The target was cytidylate kinase from Clostridium.

Target sequence: MLNGIIIMGLNGSGKSTICHELADLLDYRRMDVEDYYFLDSDILYAKSRTHEEVRQLMLDDIKIYHNYVLSSLGCNWGSEIVSTYKLAILLYAPLQVRLERIKQREITCFGNRVLEGGDMYESQKRFHDMVVSRSAKDIKQQACSLTCPVLEINATLPVKEILGLIYSYYLNMLEE

Starting minibinder sequence: MDLMKDFNENGPNPPVQLHRIVVAARRAGISAEETRREALAHVAGLPDPNLRRRLLRAVEILVADEFK

Predicted starting complex, target first:
Amino acid sequence: MLNGIIIMGLNGSGKSTICHELADLLDYRRMDVEDYYFLDSDILYAKSRTHEEVRQLMLDDIKIYHNYVLSSLGCNWGSEIVSTYKLAILLYAPLQVRLERIKQREITCFGNRVLEGGDMYESQKRFHDMVVSRSAKDIKQQACSLTCPVLEINATLPVKEILGLIYSYYLNMLEE
Amino acid sequence: MDLMKDFNENGPNPPVQLHRIVVAARRAGISAEETRREALAHVAGLPDPNLRRRLLRAVEILVADEFK
Repeated sequence: MLNGIIIMGLNGSGKSTICHELADLLDYRRMDVEDYYFLDSDILYAKSRTHEEVRQLMLDDIKIYHNYVLSSLGCNWGSEIVSTYKLAILLYAPLQVRLERIKQREITCFGNRVLEGGDMYESQKRFHDMVVSRSAKDIKQQACSLTCPVLEINATLPVKEILGLIYSYYLNMLEE
Repeated sequence: MDLMKDFNENGPNPPVQLHRIVVAARRAGISAEETRREALAHVAGLPDPNLRRRLLRAVEILVADEFK
């Protein structure tokens, strides 16, 4: 039996954190789409994989591990993967909260390079502008086509509370 | 025959069973503190030490959610 939980949300919604913590609680394979785009230990410089290459790598892992929690912006990963979703979580948070979370992660990862005067400052400003312009419409539209339950959760709640909502819901599903 | 298999020595899925214990304690009016003690006692009785370590964290999550 293949059992997937997909954690969706716009940039800065906390989906990677919830995915990591939930996978640990369930002893499920943690899957993050961003890791598939850039994970290859033999590559001398990073190139983005195509959507289809990522899909195939994810499908291969699902067939090996069977139980997983996936962090992804959207859910359209093809019928072979989509059919394994047992529960979908859509995290939402106000834009300002998401932008602050993104800024803090960037500083943690890159330090002074993303601050004013650093070599990544202008690229990060362009990324922030893209995040401002993006709406949840596309990911909500994708989620409407799912046949599994979809839980929309306020991502401004403490992580522990979000985990409690998801974990207890999922354990009830497994009981029946 | 299928019912006999469902009642093997390990019982149902351990996280599911732990959740049942927490919910039943809440419904019986048992305090959050006493529910935590009962849940921890259940986890301490599980035979697999790796499962015990994992479910100790689950007690915190489940009790907090049930008694919020």

All structures and all changes in binding described here were computed, and none was checked by experiment.

## Design 1: position 62

With the binder's Leu62→Ala replacement, the modelled interface deteriorated sharply. Leu62, in helix 3, had rested against the target's Tyr167, Ser168 and Leu171, and the alanine variant could not be placed reliably. A methyl group was probably too small to fill this largely hydrophobic patch. The starting sequence remained the baseline.

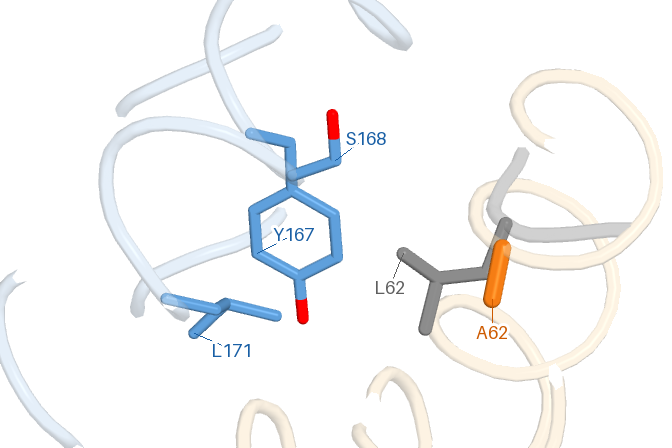
Leu62→Ala, overlaid on the earlier pose near target Tyr167, Ser168 and Leu171, with the old side chain gray, the new one orange and target residues blue. Dashes in these pictures mark polar contacts in a single prediction; the text goes by what most predictions agree on, which may be fewer bonds.

## Design 2: position 57

Arg57→Met, in binder helix 3, was predicted to be severely damaging. The arginine had formed a salt bridge with target Glu21 while lying against Leu25. No dependable binding arrangement emerged with methionine, which is long and greasy but uncharged, suggesting that the positive tip mattered. It was not kept.

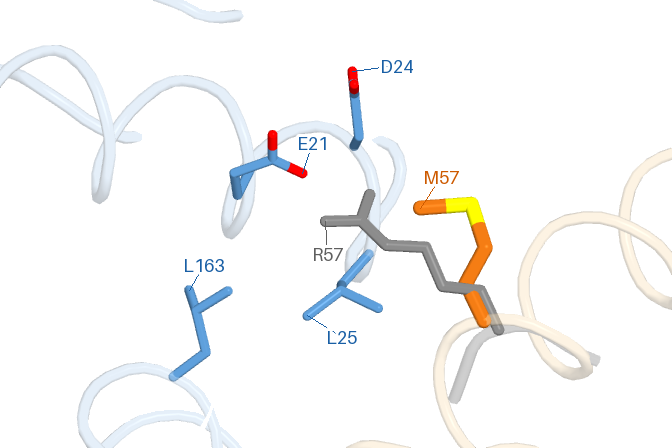
Arg57→Met beside target Glu21, Asp24, Leu25 and Leu163.

## Design 3: positions 20 and 58

The binder carrying Arg20→Tyr and Ala58→Leu was far inferior by the score and was dropped. Arg20, in helix 1, had paired with target Glu175, and Ala58, in helix 3, had sat against Tyr167. The variant's placement was uncertain. Lost charge, crowding or both could have been responsible.

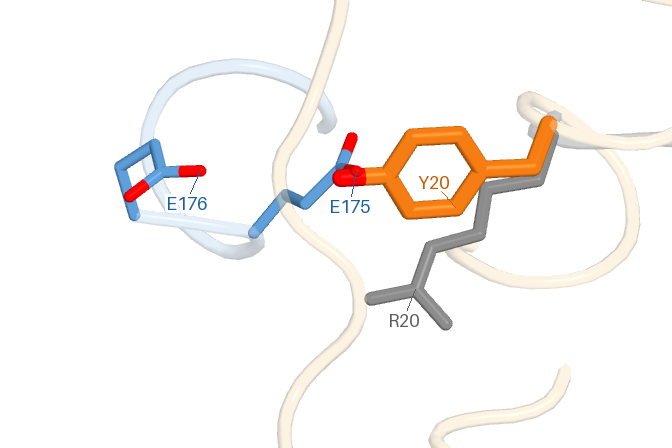
Arg20→Tyr, superimposed on the earlier pose, with target Glu175 and Glu176.

## Design 4: positions 20 and 57

Combining Arg20→Tyr with Arg57→Tyr made the modelled interface deteriorate greatly. The two binder arginines had bridged to target Glu175 and Glu21, respectively, and neutral tyrosine could replace neither ion pair. With no trustworthy model of the complex, their separate effects stayed unknown, and the baseline stood.

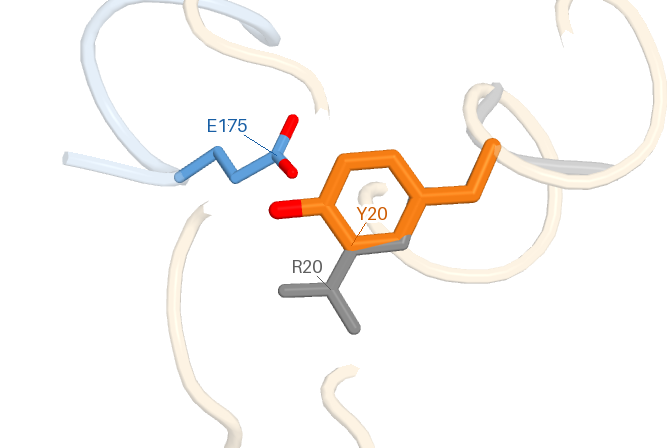
Arg20→Tyr, overlaid on the earlier pose, near target Glu175.

## Design 5: positions 60 and 64

Glu60→Asp together with Ala64→Pro, both in binder helix 3, was superior by the score and became the baseline. Both original residues had only grazed target Lys160. Asp60 formed a salt bridge with it, whereas Pro64 made no consistent contact.

Elsewhere, binder Arg53 gained a salt bridge to target Asp24, His19 met Asn172, and Ile61 met Tyr167. Binder Asp65 lost its contact with Gly164 and its hydrogen bond to Ser168. The shorter acid may have suited Lys160 better, but proline can distort a helix and might have shifted the fit, so neither could be credited alone.

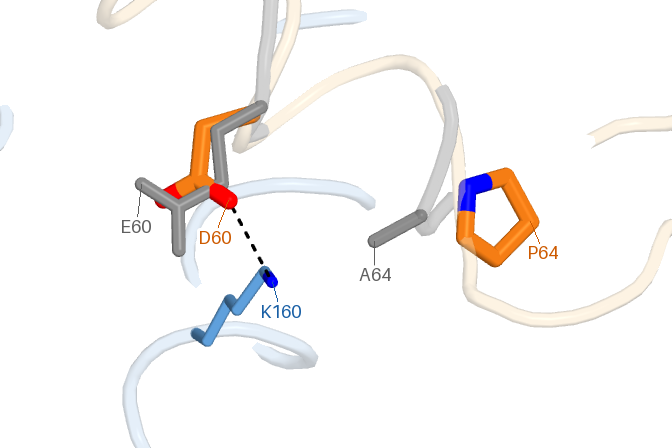
Glu60→Asp and Ala64→Pro with target Lys160.

## Design 6: position 19

His19→Phe, in binder helix 1, was inferior by the score and was set aside. Phenylalanine touched the same target residues as histidine: Ser168, Leu171 and Asn172. Binder Arg54 gained contacts with Asp24 and Leu25, but Val16 and Leu62 both lost Leu171. The larger, nonpolar ring may have displaced its neighbours and been a poorer match for serine and asparagine.

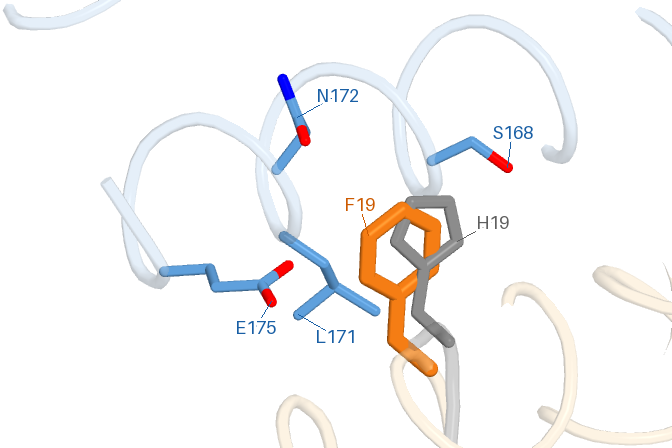
His19→Phe among target Ser168, Leu171, Asn172 and Glu175.

## Design 7: position 42

His42→Phe was predicted to be tolerated, leaving the score essentially unchanged. Neither side chain, in binder helix 2, engaged the target consistently. Binder His19 gained a hydrogen bond to target Ser168, while the Val16–Leu171, Arg53–Asp24 and Ile61–Tyr167 binder–target contacts disappeared. These distant shifts had no evident explanation, and the baseline kept His42.

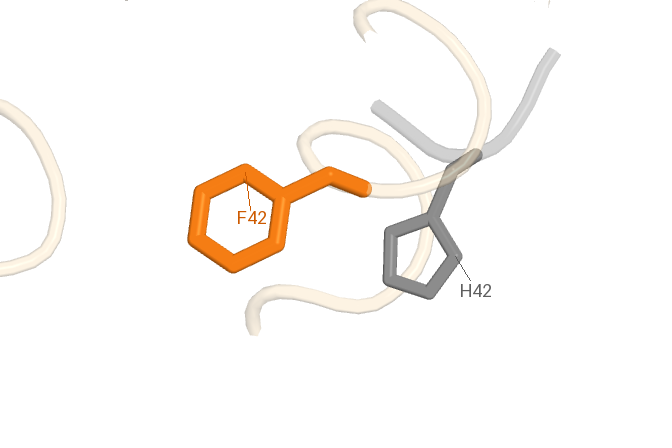
His42→Phe, with no target residue near enough to be drawn.

## Design 8: position 20

The modelled interface deteriorated with Arg20→Asn. Binder Arg20 had both leaned on target Glu175 and formed a salt bridge with it, whereas asparagine held no lasting contact. A short, neutral amide apparently lacked the reach and charge that this glutamate favored. Arginine was retained.

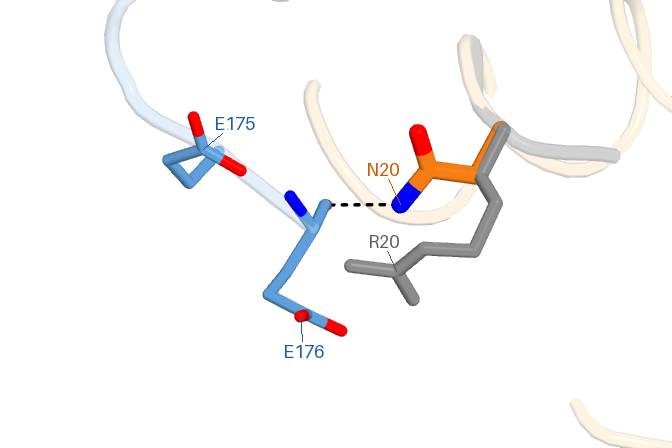
Arg20→Asn near target Glu175 and Glu176.

## Design 9: positions 15 and 54

Pro15→Val with Arg54→Lys was predicted to be highly damaging. In binder helix 1, Val15 kept proline's contact with target Leu171 and added Tyr167. In helix 3, Arg54 had lain against the target's loop residue Asp27, but lysine only brushed Asp24, Leu25 and Asp27.

Binder His19 gained hydrogen bonds to Ser168 and Glu175, yet Val16 lost Leu171 and Leu174, and Arg53 lost its bridge to Asp24. The new polar contacts seemingly could not offset these losses. Which replacement was responsible remained unresolved, and neither was carried forward.

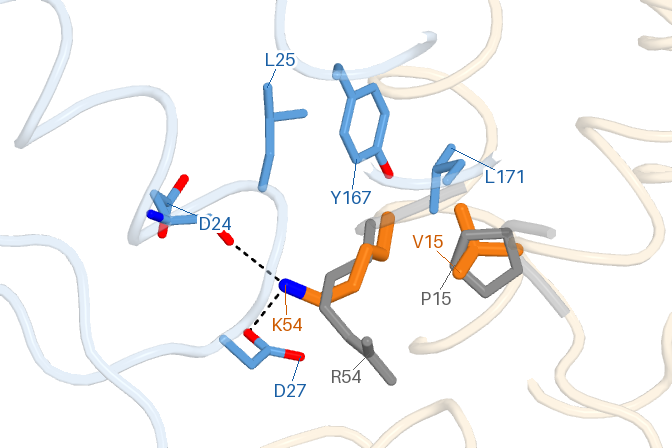
Pro15→Val and Arg54→Lys with target Asp24, Leu25, Asp27, Tyr167 and Leu171.

## Design 10: positions 16 and 20

Val16→Ala plus Arg20→Lys, both in binder helix 1, gave a design inferior by the score. Valine had fitted against target Leu171, Leu174 and Glu175, while alanine merely skimmed Leu171 and Glu175. Lys20 still touched Glu175 but made no salt bridge, despite its positive charge. Either loss could have contributed, and the baseline was unchanged.

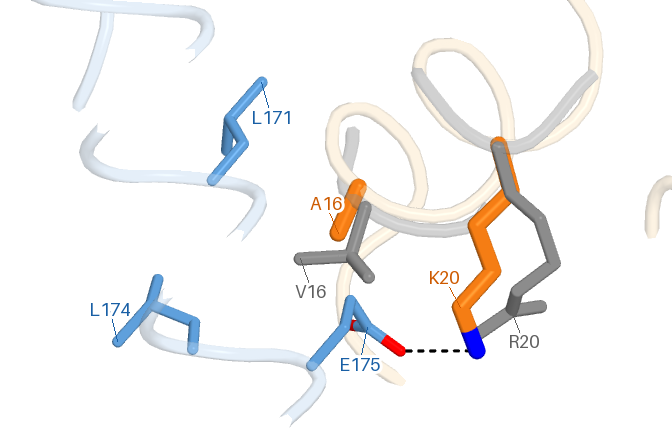
Val16→Ala and Arg20→Lys beside target Leu171, Leu174 and Glu175.

## Design 11: position 23

Val23→Lys was predicted to be advantageous and entered the baseline. Valine, in binder helix 1, had made no regular contact with the target. Lysine reached across to form a hydrogen bond with Asn172 and a salt bridge with Glu175. Binder His19 also exchanged its packing against Asn172 for a hydrogen bond. A long, positive side chain appeared to suit this polar edge, giving Glu175 a second partner alongside Arg20.

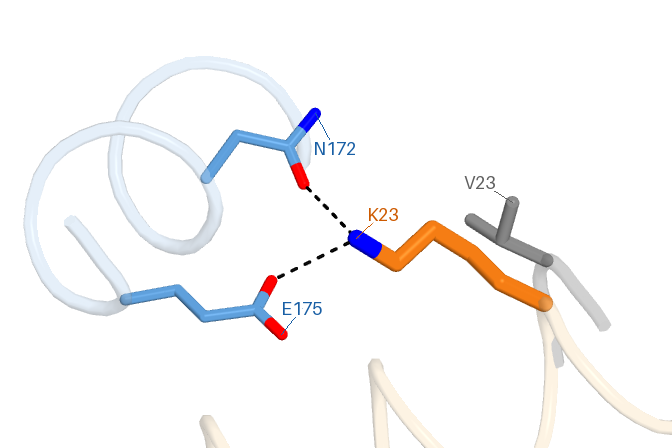
Val23→Lys with target Asn172 and Glu175.

## Design 12: positions 53 and 57

With Arg53→Tyr and Arg57→Ser in binder helix 3, the modelled interface deteriorated. Arg53 had bridged to target Asp24, while Arg57 had bridged to both Glu21 and Asp24 and lain along Leu25. Tyr53 found no stable partner, and Ser57 scarcely reached Leu25. Removing both positive charges from this acidic patch was the likely cause, and both arginines stayed.

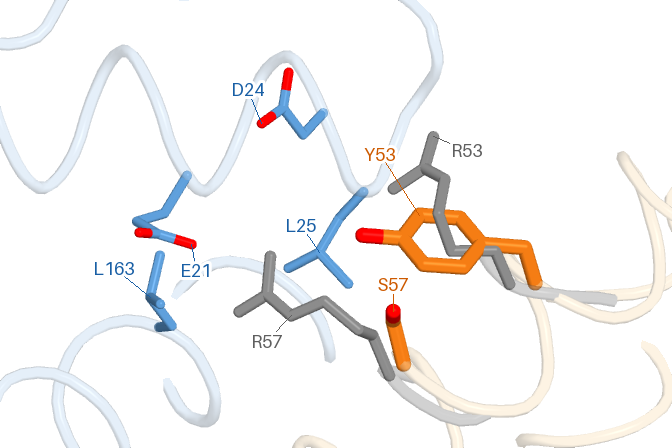
Arg57→Ser and Arg53→Tyr near target Glu21, Asp24, Leu25 and Leu163.

## Design 13: positions 20 and 58

Pairing Arg20→Tyr with Ala58→Met proved far inferior by the score, and the pair was discarded. The binder gave up the arginine that bridged to target Glu175 and gained bulk where alanine had met Tyr167. No reliable complex was obtained. As in design 3, the accompanying tyrosine prevented a separate verdict on a larger residue at 58.

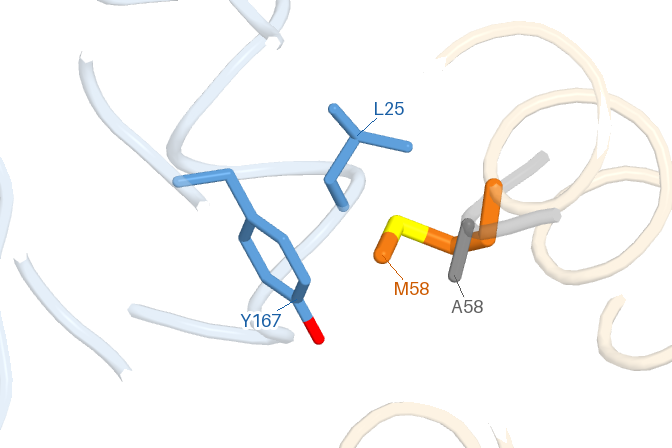
Ala58→Met beside target Leu25 and Tyr167.

## Design 14: positions 58 and 64

The modelled interface improved with Ala58→Gly and Pro64→Ala, and both joined the baseline. Binder Gly58 only lightly touched target Leu25 and Tyr167, where alanine had rested against Tyr167. Unlike proline, the restored Ala64 made slight contact with Lys160.

Binder Asp65 recovered its Gly164 contact and its hydrogen bond to Ser168, and Arg54 gained a hydrogen bond to the backbone of Leu25. Ile61 lost Lys160 and Tyr167. Removing proline may have restored the helix around Asp65, and glycine may have allowed a closer approach, but neither was tested alone.

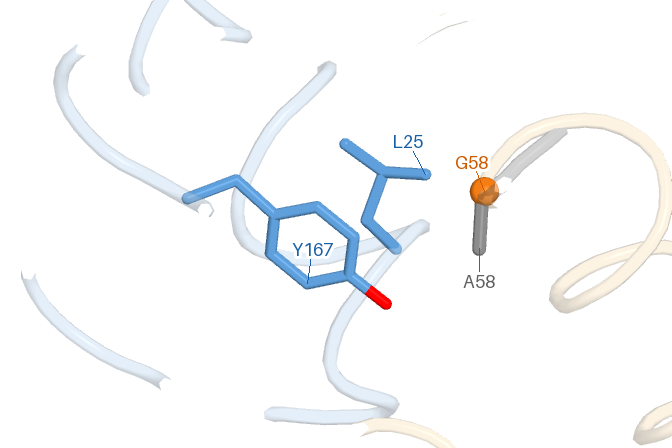
Ala58→Gly with target Leu25 and Tyr167.

## Design 15: position 16

On its own, Val16→Ala was predicted to be strongly damaging. Binder Ala16 kept contact with target Glu175 but lost Leu171 and Leu174. Binder Arg54 also traded its hydrogen bond to the Leu25 backbone for a salt bridge with Asp27. The result suggested that valine's branched side chain was needed to cover the two leucines, so it was retained. The contacts did not explain why the drop was larger than in design 10, which had a different baseline.

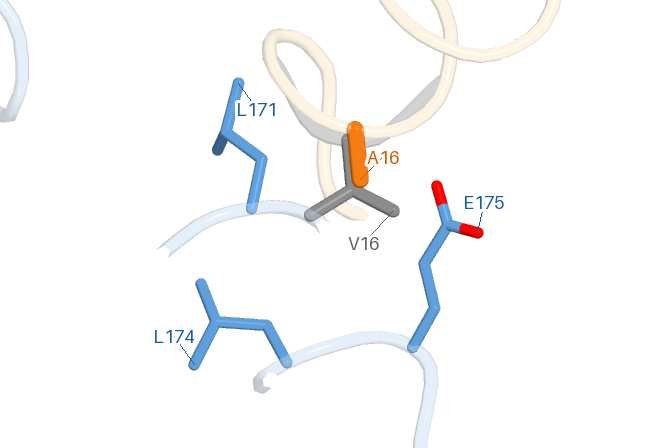
Val16→Ala near target Leu171, Leu174 and Glu175.

## What the predictions favored

Design 14 was the best overall and was far superior to the start by the score, with a confidently modelled interface. It carried Val23→Lys, Ala58→Gly and Glu60→Asp.

Final sequence: MDLMKDFNENGPNPPVQLHRIVKAARRAGISAEETRREALAHVAGLPDPNLRRRLLRGVDILVADEFK

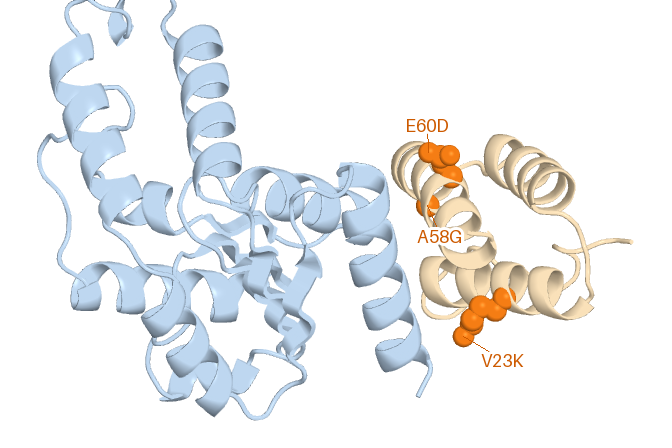
The final complex, with the target pale blue, the binder pale orange and side chains that differ from the start as orange spheres.

The predictions favored a hydrophobic centre built from binder helices 1 and 3. Pro15, Val16 and Leu62 gathered around target Leu171, with Val16 extending to Leu174 and Leu62 to Tyr167, while Ile61 covered Leu25 and Leu163. Beside Ser168 and Leu171, binder His19 was preferred to phenylalanine.

Around that centre, the models favored complementary charges: binder Arg20 and Lys23 for target Glu175, Arg53 and Arg57 for the Glu21–Asp24 patch, and Asp60 for Lys160. Binder Arg54 and Asp65 supplied hydrogen bonds to the Leu25 backbone and Ser168. A small residue at 58 and alanine at 64 accompanied the best result, although the evidence for these, and for Asp60, came from paired replacements.

The predictions argued most clearly against shrinking binder Val16 or Leu62 to alanine and against neutral residues in place of Arg20 or Arg57.